# Fitting a minibinder to a tetratricopeptide repeat protein

The surface covered by this binder lay near the N-terminus of a tetratricopeptide repeat protein from an unclassified Mesorhizobium. Two helices and their connecting loop presented a hydrophobic patch bordered by charged side chains.

Target sequence, possibly one domain of the protein: MAAAEKIYREILDVEPGRFDVRYLLGVICLQQHRYGDAERQVGQAIEINPNIAAAHYNRGLALMKLDRIKDALTSLDECIALEPGHSQALALRTEALKAIGRIPASVA

Starting minibinder, 86 residues: SVPNEGLSKPTRELNQEFKEARSAVEVVLASGKYHPKTILIFKRHLKNSRKRIKKRIEKGKDLEALFEVYEKTTDLIDELDEVLAN

Here is the predicted structure of the unmutated complex.
């Protein structure tokens, strides 16, 4: 376990409503490929502050990795609503649409 | 700073541990909002890390790097003590 993760978890026991620490914990989970944990932590961070586009993108990414494609689309659409030019979210949204058959697999 | 490439694995791990702890302290302090118990959590982790640095110094390897990270750890503990005093 990374030293920062242990510290962040202890801080959240004392200050559970901190967006910054909860979001960074979720990012650590993503980096470690722990996508269920990542989705839960980033989702809780969004509940604290829903206006951070990066959080919605990272939740969408975790959901894609969990094969929860429709939930990922909802999160990615929220990211794009906050930041219409978010290129990573637009690209990942296209990938999600191909995965559920809403657009042809041949679309670049 | 001493480059990590010439350092033993334990010394590199101690350097990385300090870097991660300092980054976490900076995130919390920059917010301007924190519970005093959060500062005490940081201090406990830093003091435990400093004890491990001291034990590595006693082995006589990587001394310049170990003295540097020991001093940086002490400085950060002192900064946190100032935060608690105010």
């Amino acid at each position: 376990m990374a030293a920062a993760e242990k510290i962040y978890r202890e801080i959240l026991d004392v200050e559970p409503g901190r967006f910054d620490v909860r979001y960074l914990l979720g990012v650590i989970c993503l980096q470690q490929h722990r996508y269920g944990d990542a989705e839960r932590q980033v989702g809780q961070a969004i509940e604290i502050n829903p206006n951070i586009a990066a959080a919605h993108y990272n939740r969408g990414l975790a959901l894609m990795k969990l094969d929860r494609i429709k939930d990922a689309l909802t999160s990615l659409d929220e990211c794009i609503a906050l930041e219409p030019g978010h290129s990573q979210a637009l690209a990942l949204r296209t990938e999600a649409l191909k995965a559920i058959g809403r657009i042809p697999a041949s679309v670049a | 700073s001493v480059p990590n490439e010439g350092l033993s694995k334990p010394t590199r791990e101690l350097n990385q541990e300090f870097k991660e702890a300092r980054s976490a302290v900076e995130v919390v302090l920059a917010s301007g909002k924190y519970h005093p118990k959060t500062i005490l959590i940081f201090k406990r982790h830093l003091k435990n890390s400093r004890k491990r640095i001291k034990k590595r110094i006693e082995k006589g390897k990587d001394l310049e790097a170990l003295f540097e990270v020991y001093e940086k750890t002490t400085d950060l503990i002192d900064e946190l003590d100032e935060v608690l005093a105010n």

All structures and binding effects described here were predicted by computer, and none was measured at the bench.

The binder's first helix ran past target A3, A4, Y8, R18, D20 and L24. The loop after it met target V14, E15 and R18, and its second helix lay along target I7, E10 and I11. Each mutant was made by swapping binder residues in the parent sequence, meaning the best design up to that point, and was compared with it.

## The end of the first helix and the adjoining loop

V28I+S31P+H45F ranked far lower than the starting design. In the parent, V28 had rested against target R18, S31 had hydrogen-bonded to that arginine, and H45 had contacted target I7 and E10. The mutant could not be placed reliably on the target, and this result alone could not single out a swap.

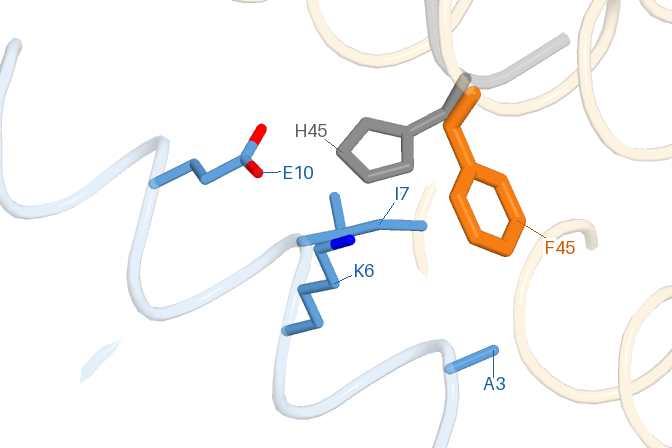
H45F beside target A3, K6, I7 and E10, with the old side chain in gray, the new one in orange and target residues in blue. Throughout, dashed lines are the polar contacts of just the one model drawn; a bond that most other predictions lack is treated as absent in the text.

V28I alone sharply reduced predicted binding. Isoleucine is only one carbon larger than the valine that had touched target R18, yet no dependable binding arrangement emerged. Crowding in this particular parent was one possible cause.

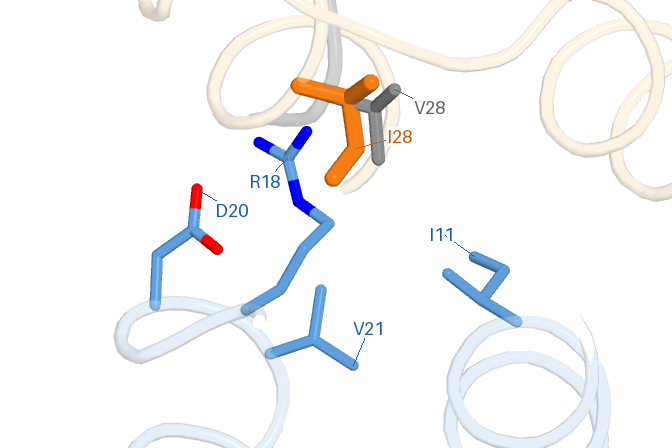
V28I among target I11, R18, D20 and V21.

K33P+H35F was expected to be a weaker binder. The parent's loop had used its backbone for hydrogen bonds, from K33 to target R18 and from H35 to target E15, while H35 also lay against target V14. The mutant's placement was uncertain. Proline restricts backbone shape and may have distorted the loop, though the phenylalanine could also have contributed.

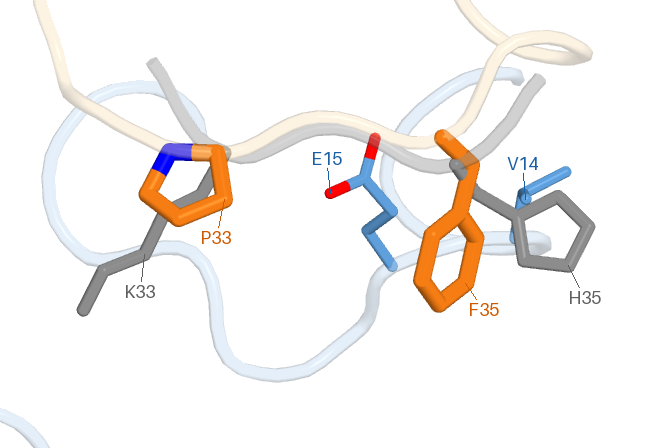
K33P+H35F near target V14 and E15.

H35N ranked lower than the parent sequence. Asparagine offers less surface than the histidine ring that had covered target V14 and E15. That might have mattered here, but the modelled complex was too uncertain to show it.

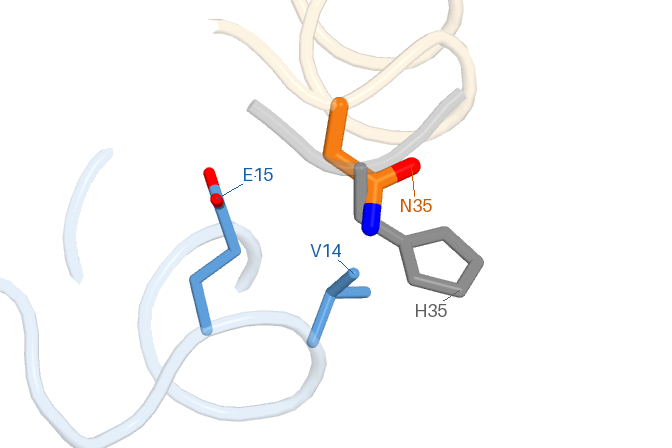
H35N beside target V14 and E15.

With V28I+S31P, predicted binding was greatly reduced. Both original residues had contacted target R18, and the mutant had no trustworthy position on the target. Since V28I alone had done similar harm, proline's share could not be judged.

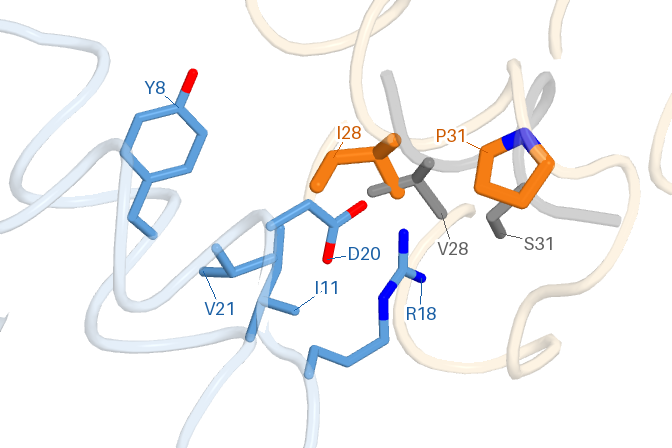
V28I+S31P with target Y8, I11, R18, D20 and V21.

## The second helix and the hydrophobic patch

T38S+H45F+K61Q ranked lower. Serine preserved threonine's contact with target I11 and its hydrogen bond to target E15, and binder position 61 made no lasting contact in either form. F45 lay against target A3 and I7 but gave up histidine's hydrogen bond to target E10, a possible cost that this combination did not isolate.

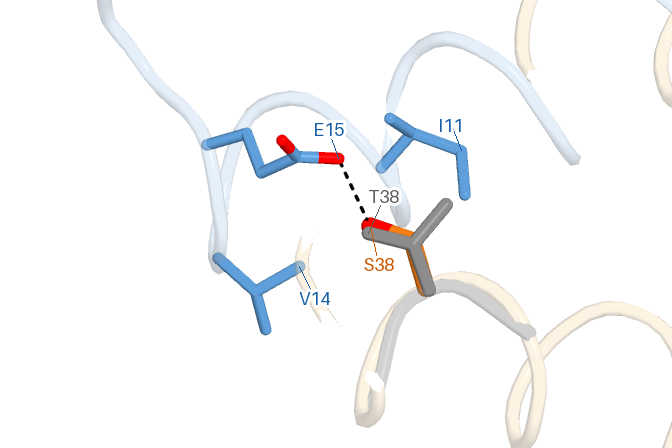
T38S beside target I11, V14 and E15.

F42L+R44E improved predicted binding and became the parent sequence. Leucine only grazed target I7 and I11, where phenylalanine had sat firmly, and E44 lost arginine's salt bridge to target E10. Elsewhere, however, binder E20 gained contact with target A3, and binder I41 with target V14. Removing the bulky ring may have let the helices settle more comfortably.

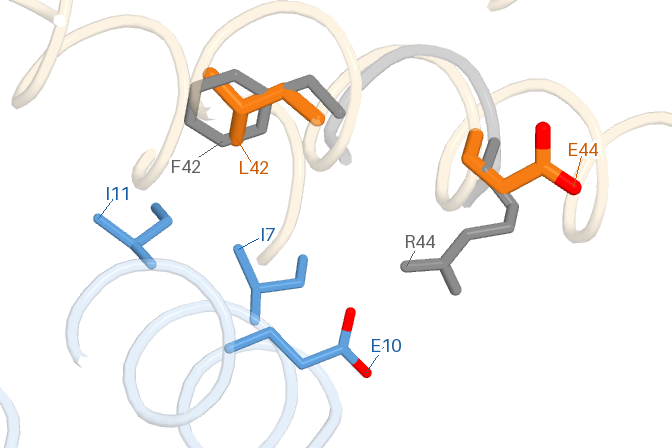
F42L+R44E facing target I7, E10 and I11.

S23V+H35R+T38Y was expected to be a much weaker binder. S23 had only skimmed target Y8, whereas H35 and T38 had both hydrogen-bonded to target E15. No reliable complex was obtained. A tyrosine may have been too large for threonine's place beside target I11, although the other swaps could not be excluded.

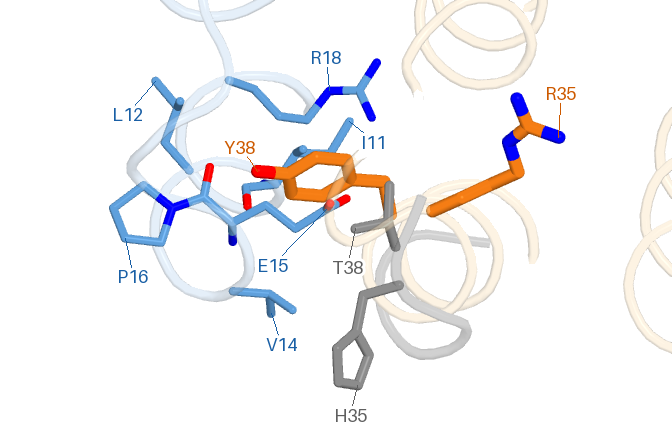
T38Y and H35R, overlaid on the parent's pose, near target I11, V14, E15 and R18.

E44R ranked higher and was carried forward. Where glutamate had made no steady contact, the restored arginine again formed a salt bridge with target E10. The new parent sequence differed from the start only by F42L, so the earlier gain could be assigned to leucine, which had apparently outweighed an unfavorable charge reversal.

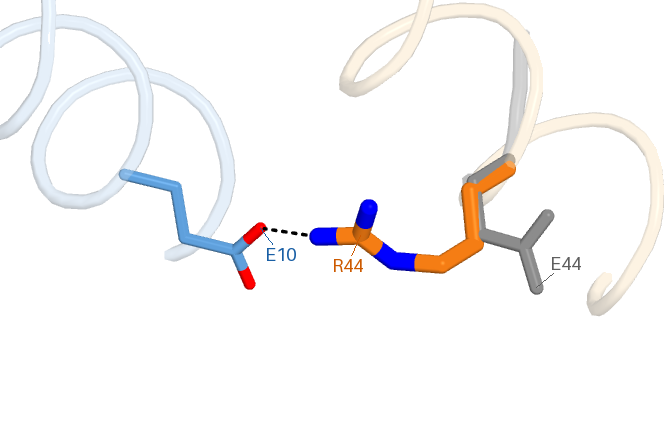
E44R opposite target E10.

V28I+T38S left predicted binding essentially unchanged and was not kept. I28 pressed against target I11, which valine had only brushed, and binder L42 also gained contact there. S38 retained the hydrogen bond to target E15. The contrast with V28I in the starting design suggested that a smaller residue at binder position 42 or 38 had made room for isoleucine.

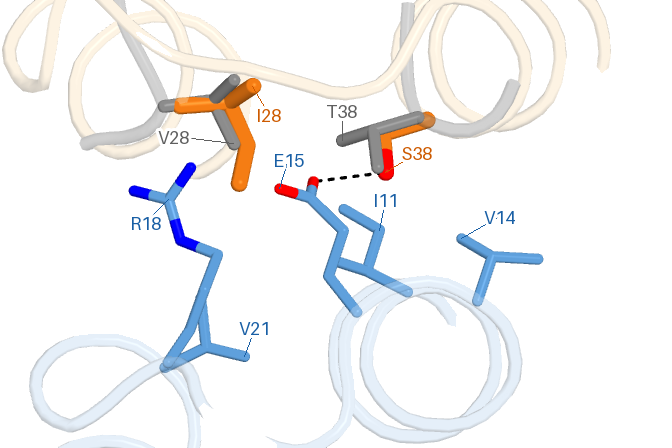
V28I+T38S with target I11, V14, E15, R18 and V21.

V28I+H45F+F67E was expected to be a stronger binder and became the parent sequence. I28 again reached target I11, this time with T38 present, which pointed to L42 as the likelier reason it fitted. F45 kept histidine's contact with target I7 but lost those with target K6 and E10. Position 67, in the binder's third helix, had no consistent target contact before or after. Better hydrophobic matching may have helped, but no single swap could be credited.

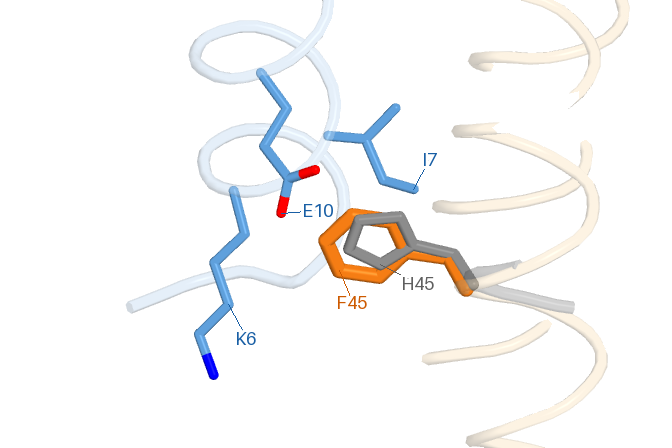
H45F alongside target K6, I7 and E10.

## Along the first helix

E17Q+E20I+V27L ranked far lower. Position 17 remained at the fringe of target A3. E20 had hydrogen-bonded to the backbone of target A3 and A4, whereas isoleucine merely leaned on A4. Glutamate suits the exposed backbone NH groups at the start of a helix, so losing it was a plausible cause. However, L27 also lost valine's contact with target L24, binder A24 came away from target I7 and Y8, and binder R44 approached the like charge of target K6.

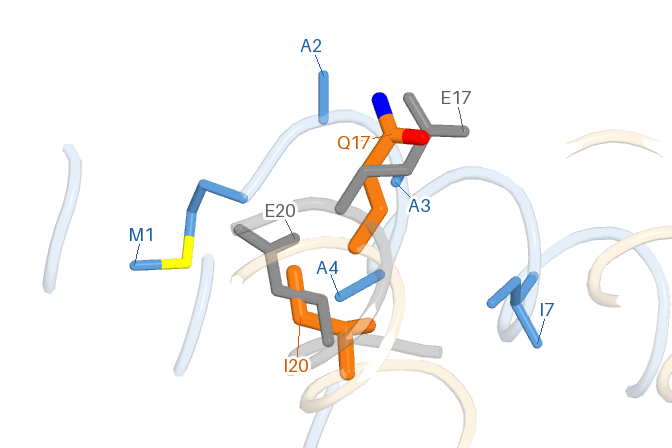
E20I and E17Q near target M1, A2, A3, A4 and I7.

S23A ranked about level with the parent sequence, which was retained. Both side chains made only glancing contact with target Y8, suggesting that the hydroxyl contributed little.

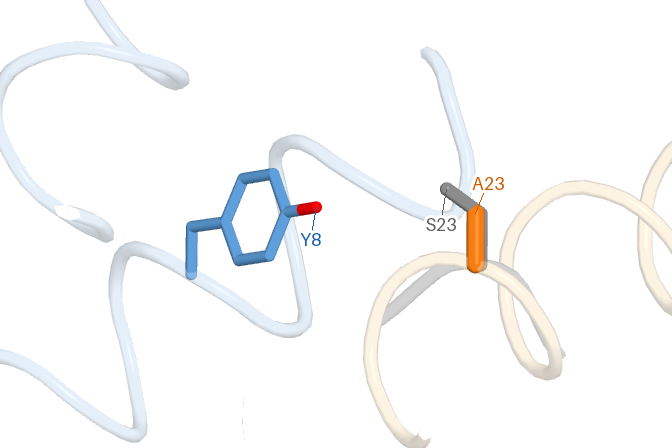
S23A next to target Y8.

## Around the target's loop

After H35N+T38S, predicted binding was about the same, and the parent stayed. N35 lost histidine's contact with target V14 but kept the backbone hydrogen bond to target E15. S38 preserved threonine's contacts, and binder L42 gained contact with target I11. The cost of H35N therefore seemed to depend on the surrounding sequence.

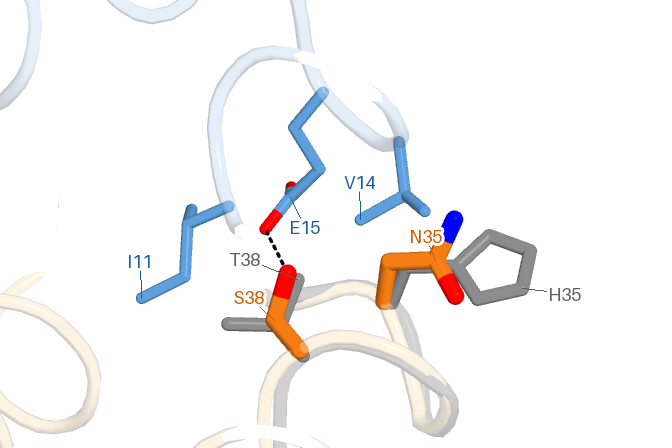
H35N+T38S beside target I11, V14 and E15.

S31P alone was expected to be a far weaker binder. Proline lacks serine's hydroxyl and only brushed target R18 and D20. The hydrogen bonds to target R18 from binder S31 and the K33 backbone disappeared, and a new one from the binder's V27 backbone apparently did not compensate. Proline may also have deformed the end of the helix.

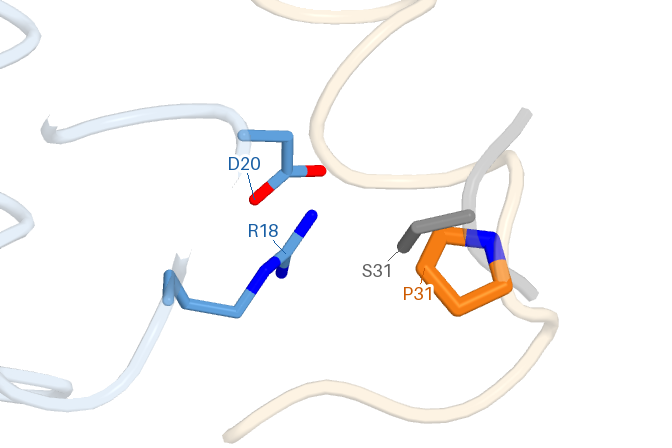
S31P near target R18 and D20.

T38H greatly reduced predicted binding. Histidine still touched target I11 and hydrogen-bonded to target E15, and it even added a bond to target R18. Yet binder H35 lost its hold on target V14 and E15, including the backbone hydrogen bond. The larger side chain appeared to win its own contacts by displacing the neighboring loop.

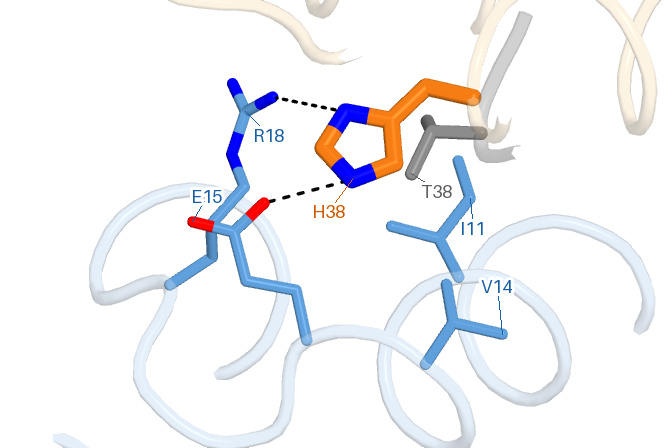
T38H among target I11, V14, E15 and R18.

S31P+H35N+G60D ranked much lower. Binder positions 31 and 33 again lost their hydrogen bonds to target R18. N35 touched target E15 without the backbone bond, and position 60 had no stable target contact either way. Given its effect alone, proline was the likeliest cause.

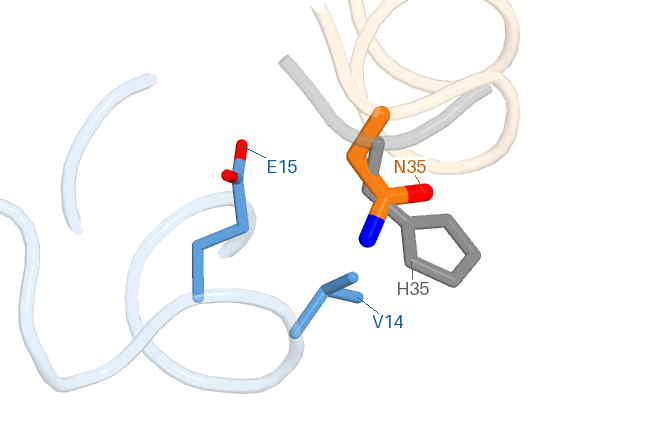
H35N with target V14 and E15.

## The whole interface

The best design carried V28I+F42L+H45F+F67E. It ranked far higher than the start, and its interface was predicted with confidence.

Final sequence: SVPNEGLSKPTRELNQEFKEARSAVEVILASGKYHPKTILILKRFLKNSRKRIKKRIEKGKDLEALEEVYEKTTDLIDELDEVLAN

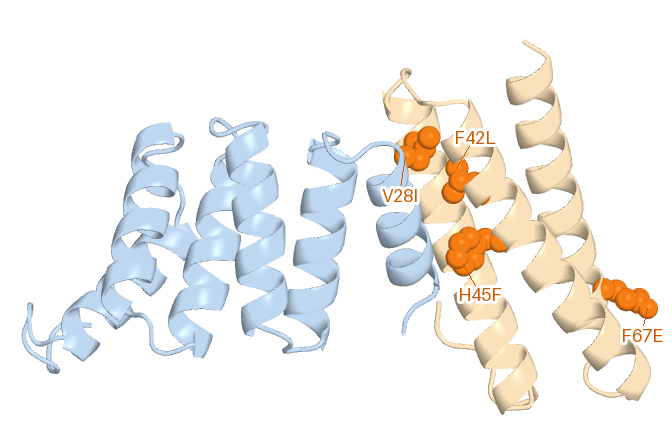
The final complex, with the target in pale blue, the binder in pale orange and side chains that differ from the start as orange spheres.

The predictions favored covering target I7 and I11 with hydrophobic side chains of compatible size, here binder A24, I28, I41 and F45, with V27 reaching target L24. Leucine was preferred to phenylalanine at binder position 42, and I28 was tolerated only in designs containing that leucine. I28 and F45 were adopted together with E67, so their separate benefits remained unproven.

Around this patch, the favored designs supplied polar partners: glutamate at 20 for the backbone of target A3 and A4, arginine at 44 for target E10, and serine at 31, together with the K33 backbone, for target R18. Target E15 was well served by the H35 backbone and a small hydroxyl-bearing residue at 38. The predictions argued against proline at 31, bulky rings at 38 and a negative charge at 44. On the less direct evidence of combined swaps, they also discouraged proline at 33 and a hydrophobic replacement for binder E20.